# An antibody Fv against a DUF4258 domain-containing protein

The starting design is an antibody Fv, a pair of heavy and light variable domains, set against an arginine-rich face of a DUF4258 domain-containing protein.

Target sequence: MVAMKFKCTQYFQAVRTRPDRAMIEDDWILRTLQSPDHEVIQADGRIRRWKRIEEREGRYLRVILLPDGETVHNAFFDRRFKL

Starting design: VH: EVQLVESGGGLVQPDGSLRLSCAVSGYTIDDYSVMNWIRQTPGKGLEWVASVYAGGSTEYNPSVKGRITISRDGSKNTFYLQMNSLRAEDTAVYYCAKPNEDEDSDAFEVWGQGTLVTVSS VL: DIQLTQSPSSLSASVGDRVTITCRASKSVSEFGQNWLNWYQQKPGRAPKLLIYAASRLQSGVPSRFSGSGSGTHFTLTISSLQPEDFATYYCQQDYSPPYTFGQGTKVEIK

Numbering runs sequentially along each chain. Binder residues are marked heavy or light, and all others belong to the target. The acidic heavy CDR3 loop forms salt bridges with Arg21, Arg46, Arg79 and Arg80. Heavy CDR2 lies along Arg80 and Lys82, while light CDR1 and CDR3 meet at Arg79. All structures and binding effects here are computed rather than measured, and may be mistaken.

## Heavy CDR3 and CDR2

Q: What happens on changing heavy glutamate 103 to phenylalanine and heavy aspartate 104 to isoleucine?

A: Both acids pair with Arg21; the glutamate also hydrogen-bonds to Tyr11 and Arg80, and the aspartate rests against Phe76. The variant is a poorer predicted binder. It has no reliable placement, perhaps because two hydrophobic residues leave Arg21 without a charged partner.

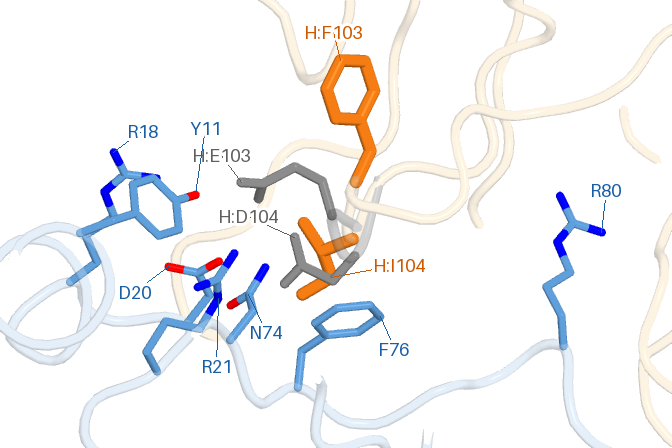
Heavy glutamate 103 to phenylalanine and aspartate 104 to isoleucine, with old side chains gray, new ones orange, and target residues including Tyr11, Arg21 and Phe76 blue. The close-ups each come from a single predicted structure, whose polar contacts are dashed; a bond that most other predictions lack is treated as absent in the text.

Q: What about heavy glycine 55 to serine?

A: The glycine only grazes Lys82. Predicted binding stays about level. Serine contacts Phe81 and bonds to the Lys82 backbone, but neighbouring hydrogen bonds disappear, possibly cancelling the gain.

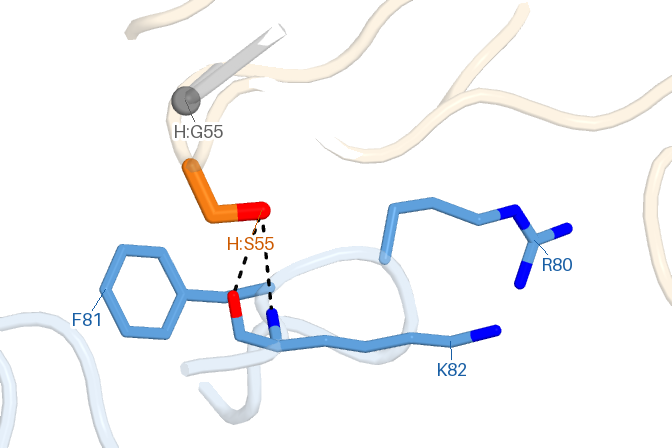
Heavy glycine 55 to serine, beside target Arg80, Phe81 and Lys82.

Q: How does heavy glutamate 103 to proline fare with light tyrosine 96 to leucine?

A: The glutamate engages Tyr11, Arg21 and Arg80, and the tyrosine's backbone bonds to Arg79. The variant is a comparable predicted binder. Proline trades the polar contacts for packing against Phe76, while leucine keeps the backbone bond. Heavy Asp104 remains and may be partner enough for Arg21.

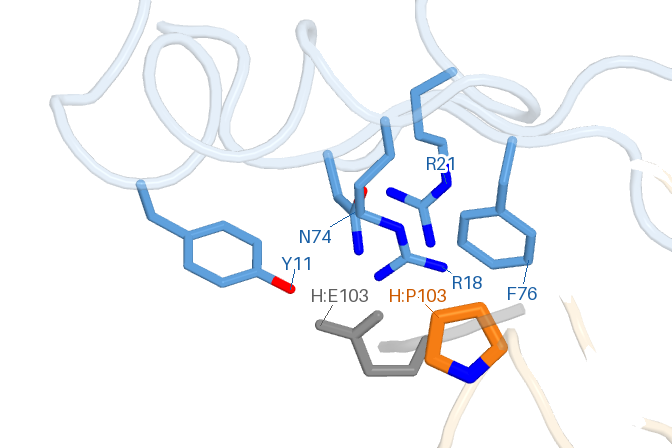
Heavy glutamate 103 to proline, near target Tyr11, Arg21 and Phe76.

Q: What does heavy alanine 54 to threonine do?

A: The alanine bonds to Arg80, backbone to backbone. Predicted binding hardly moves, so the start remains the working design. Threonine adds packing against Trp50 and Phe81 and a backbone bond to Lys82, with no evident benefit.

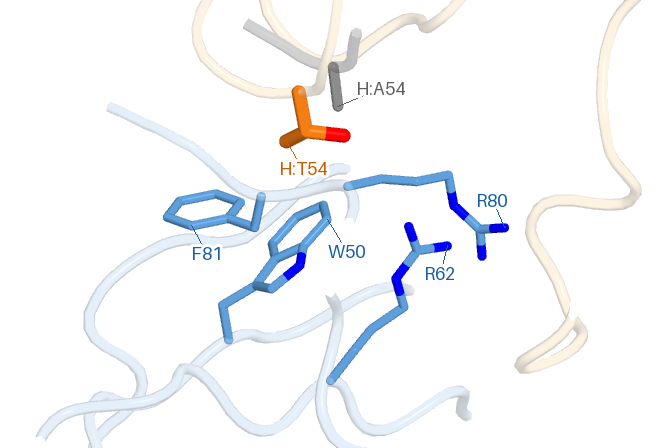
Heavy alanine 54 to threonine, among target Trp50, Arg80 and Phe81.

## The CDR1 loops

Q: What follows from light tryptophan 36 to glycine?

A: The tryptophan lies against Arg79. The change is predicted to weaken binding. No dependable bound arrangement emerges, plausibly because glycine removes the broad ring that supports the arginine.

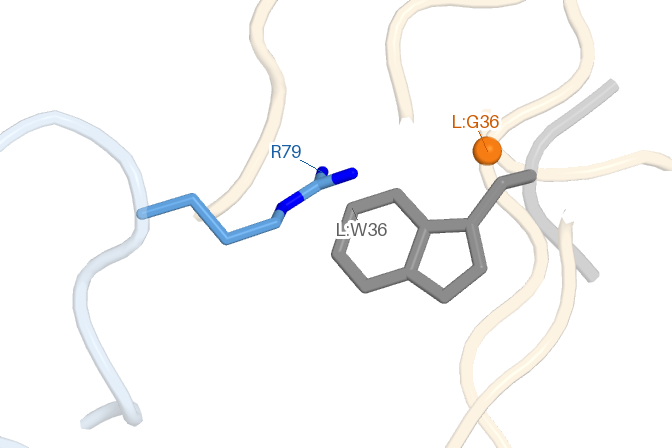
Light tryptophan 36 to glycine, beside target Arg79.

Q: And heavy tyrosine 32 to arginine?

A: The tyrosine covers His38 and Val40 on a target strand and hydrogen-bonds to the histidine. The modelled interface deteriorates. The variant's position is uncertain, but a flexible, charged side chain probably suits this patch less than an aromatic ring.

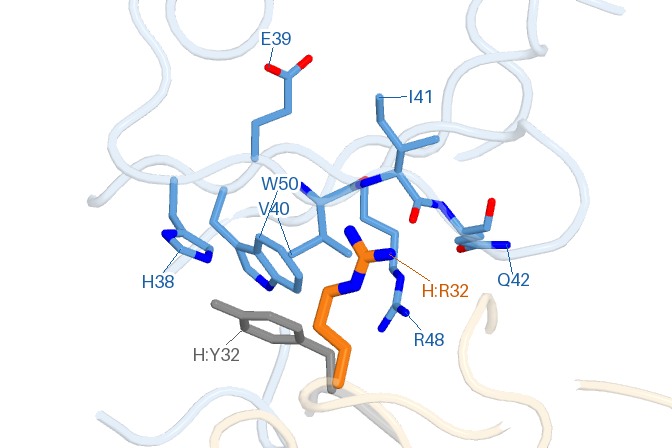
Heavy tyrosine 32 to arginine, overlaid on the earlier design's pose near target His38, Val40 and Trp50.

Q: What comes of light glycine 33 to alanine with light glutamine 34 to arginine?

A: Both original residues brush Asp20, and the glycine also skims Pro19. This variant is a better predicted binder and becomes the working design. Alanine sits against Pro19, and arginine forms a salt bridge with Asp20. Closer contact with this helix may explain the gain, though neither change is tested alone.

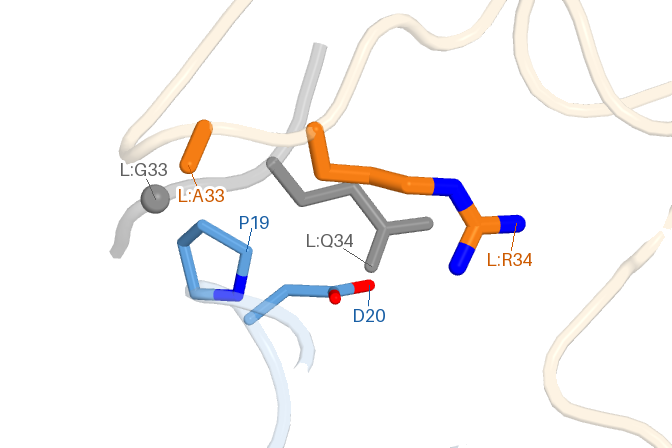
Light glycine 33 to alanine and glutamine 34 to arginine, facing target Pro19 and Asp20.

Q: How does light phenylalanine 32 to proline fare?

A: In the working design, the phenylalanine scarcely reaches Asp20. Predicted binding is much the same, and the change is not kept. Proline makes no lasting target contact, so there was probably little to lose.

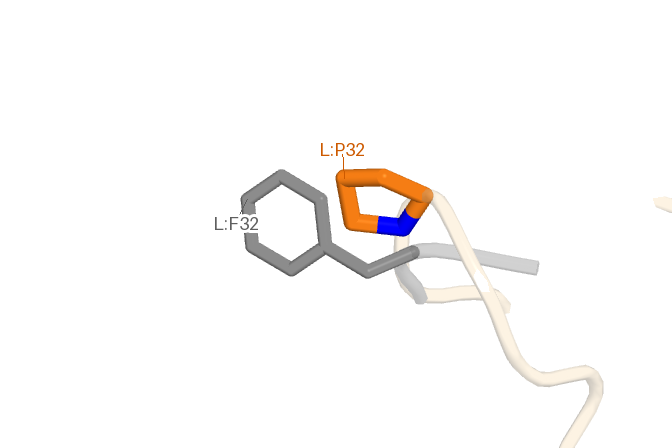
Light phenylalanine 32 to proline, with no target residue near enough to draw.

Q: What about light arginine 34 to asparagine with light tryptophan 36 to tyrosine?

A: The arginine pairs with Asp20, and the tryptophan supports Arg79. The modelled interface neither improves nor deteriorates appreciably, leaving the working design in place. Tyrosine still lies against Arg79, suggesting that a smaller ring suffices. Asparagine gives up the salt bridge, which may be dispensable, although heavy CDR3 contacts also shift.

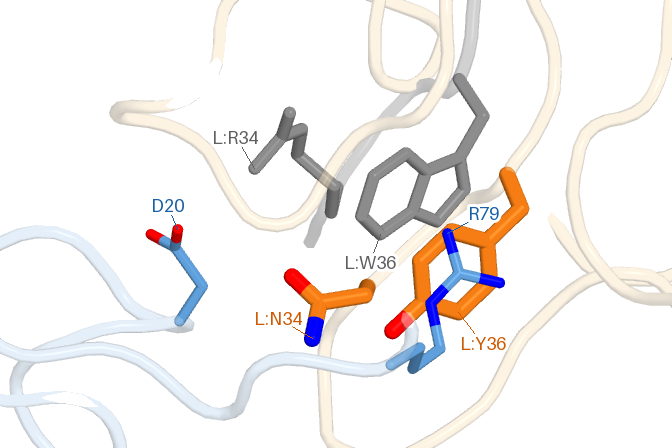
Light arginine 34 to asparagine and tryptophan 36 to tyrosine, with target Asp20 and Arg79.

## Around the target's C-terminal loop

Q: What happens with heavy glycine 55 to tryptophan and heavy aspartate 102 to isoleucine?

A: The glycine lightly touches Lys82 and Leu83; the aspartate pairs with Arg46 and bonds to Gln42 and Asn74, close to the like-charged Asp44. The result is a far poorer predicted binder. It cannot be placed with confidence. Crowding by tryptophan, lost polar contacts, or both could be responsible.

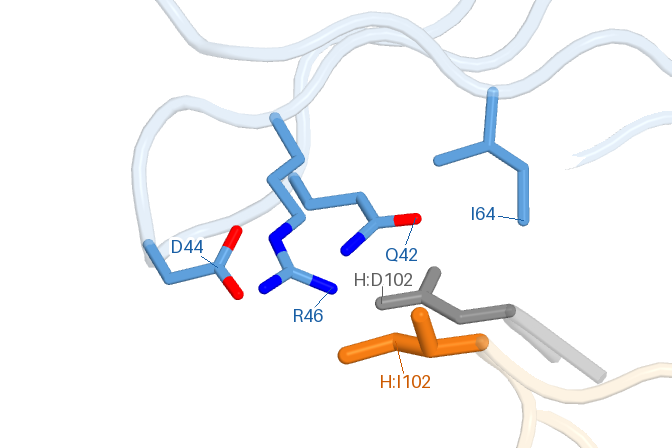
Heavy aspartate 102 to isoleucine, among target Gln42, Asp44, Arg46 and Ile64.

Q: What do heavy alanine 54 to serine and light phenylalanine 32 to tyrosine do together?

A: The alanine now rests against Phe81, while the phenylalanine just grazes Asp20. The modelled interface improves, and both changes enter the working design. Serine keeps the Phe81 contact and pairs its backbone with those of Arg80 and Lys82. The new tyrosine meets Arg59, although heavy Tyr32 lets go of His38. Either change could account for the gain.

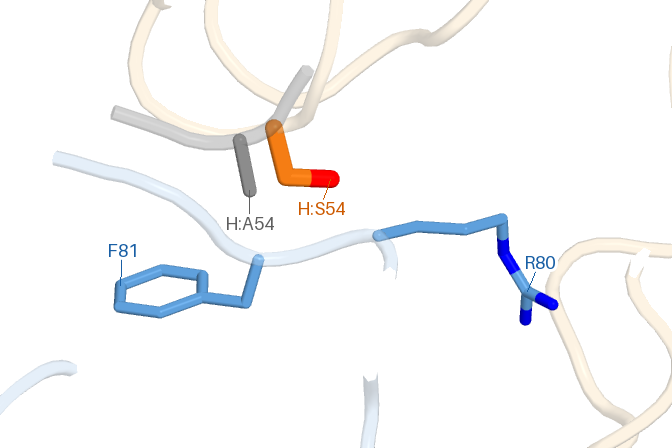
Heavy alanine 54 to serine, beside target Arg80 and Phe81.

Q: And heavy aspartate 106 to glycine with light aspartate 95 to glutamine?

A: Heavy Asp106 forms salt bridges with Arg79 and Arg80, and the light Asp95 backbone bonds to Arg79. The pair is predicted to weaken binding greatly. Glutamine keeps the backbone bond, but glycine has no persistent contact. Removing negative charge beside these arginines is the likely cost, though each change's share is unknown.

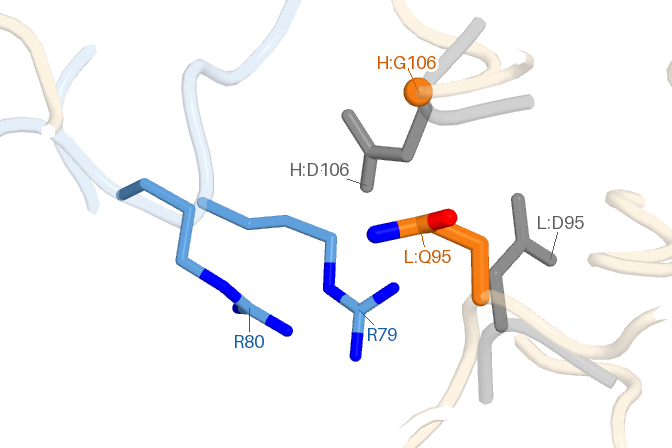
Heavy aspartate 106 to glycine and light aspartate 95 to glutamine, with target Arg79 and Arg80.

Q: What follows from heavy glutamate 103 to aspartate?

A: The glutamate pairs with Arg21 and hydrogen-bonds to Tyr11, Asn74 and, through its backbone, Arg80. The change is predicted to strengthen binding and is carried forward. Aspartate retains all but the Asn74 bond, so the contacts do not explain the gain; a shorter acid may simply be easier to hold in place.

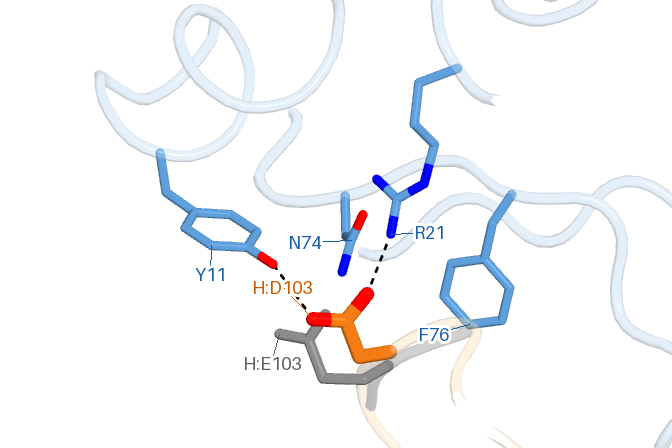
Heavy glutamate 103 to aspartate, near target Tyr11, Arg21 and Asn74.

Q: How does heavy tyrosine 32 to glutamate fare with heavy serine 105 to aspartate?

A: The tyrosine nestles against Val40, Trp50 and Phe81, and the serine's backbone bonds to Arg80. The modelled interface deteriorates sharply. Glutamate reaches only Val40, aspartate finds no stable partner, and heavy Ser54 loses its bond to Arg80. Lost aromatic packing and a disturbed hold on the loop may both contribute.

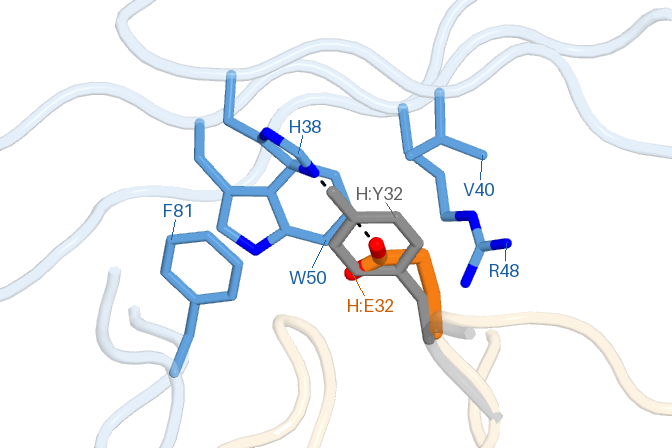
Heavy tyrosine 32 to glutamate, facing target Val40, Trp50 and Phe81.

Q: What does light tyrosine 96 to phenylalanine do?

A: The tyrosine bonds to Arg79 through its backbone. The variant is a better predicted binder and becomes the working design. That bond persists, while light Glu31 gains a salt bridge with Arg59 and light Tyr32 reaches Met23 and Arg56. Removing the hydroxyl may act indirectly, letting light CDR1 settle differently.

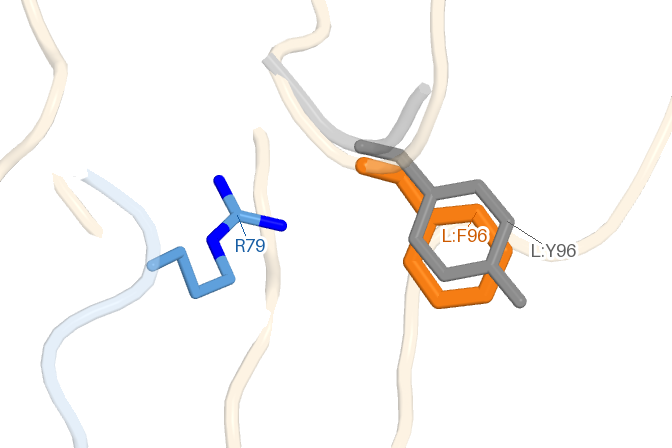
Light tyrosine 96 to phenylalanine, beside target Arg79.

## The whole interface

This working design is the best overall, a far better predicted binder than the start, with a confidently modelled interface. It carries heavy Ser54 and Asp103, together with light Tyr32, Ala33, Arg34 and Phe96.

Final design: VH: EVQLVESGGGLVQPDGSLRLSCAVSGYTIDDYSVMNWIRQTPGKGLEWVASVYSGGSTEYNPSVKGRITISRDGSKNTFYLQMNSLRAEDTAVYYCAKPNEDDDSDAFEVWGQGTLVTVSS VL: DIQLTQSPSSLSASVGDRVTITCRASKSVSEYARNWLNWYQQKPGRAPKLLIYAASRLQSGVPSRFSGSGSGTHFTLTISSLQPEDFATYYCQQDFSPPYTFGQGTKVEIK

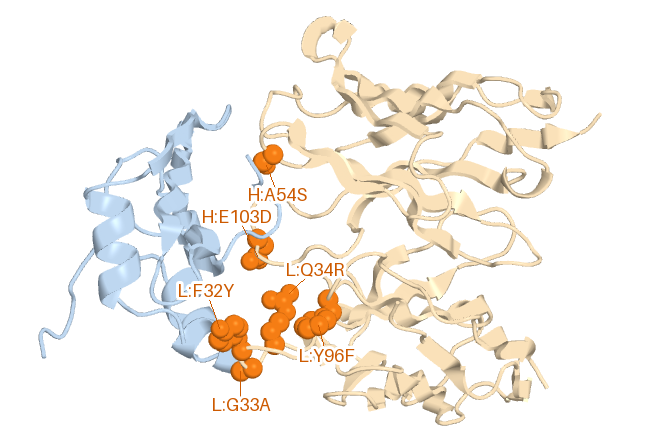
The final complex, with the target pale blue, the binder pale orange, and side chains that differ from the start as orange spheres.

The predictions favor an acidic heavy CDR3 facing the target's arginines: aspartates at heavy 103 and 104 for Arg21, heavy 106 for Arg79 and Arg80, and heavy 102 for Arg46 or Arg48. They also favor aromatic rings at heavy 32, over Val40 and Phe81, and at light 36, against Arg79. A small residue at heavy 54 follows the target's backbone near Arg80, and phenylalanine is preferred to tyrosine at light 96. Light Tyr32, Ala33 and Arg34 extend the interface to Arg59, Pro19 and Asp20, though their individual contributions are unresolved.

The models argue against putting a charge at heavy 32 or stripping the ring from light 36. Judging from paired changes, they also disfavor hydrophobic replacement of heavy Asp102 or of both acids facing Arg21, and removal of the acids beside Arg79 and Arg80. Negative charge appears useful where it meets a specific basic partner, while the target's hydrophobic patch is better served by a ring.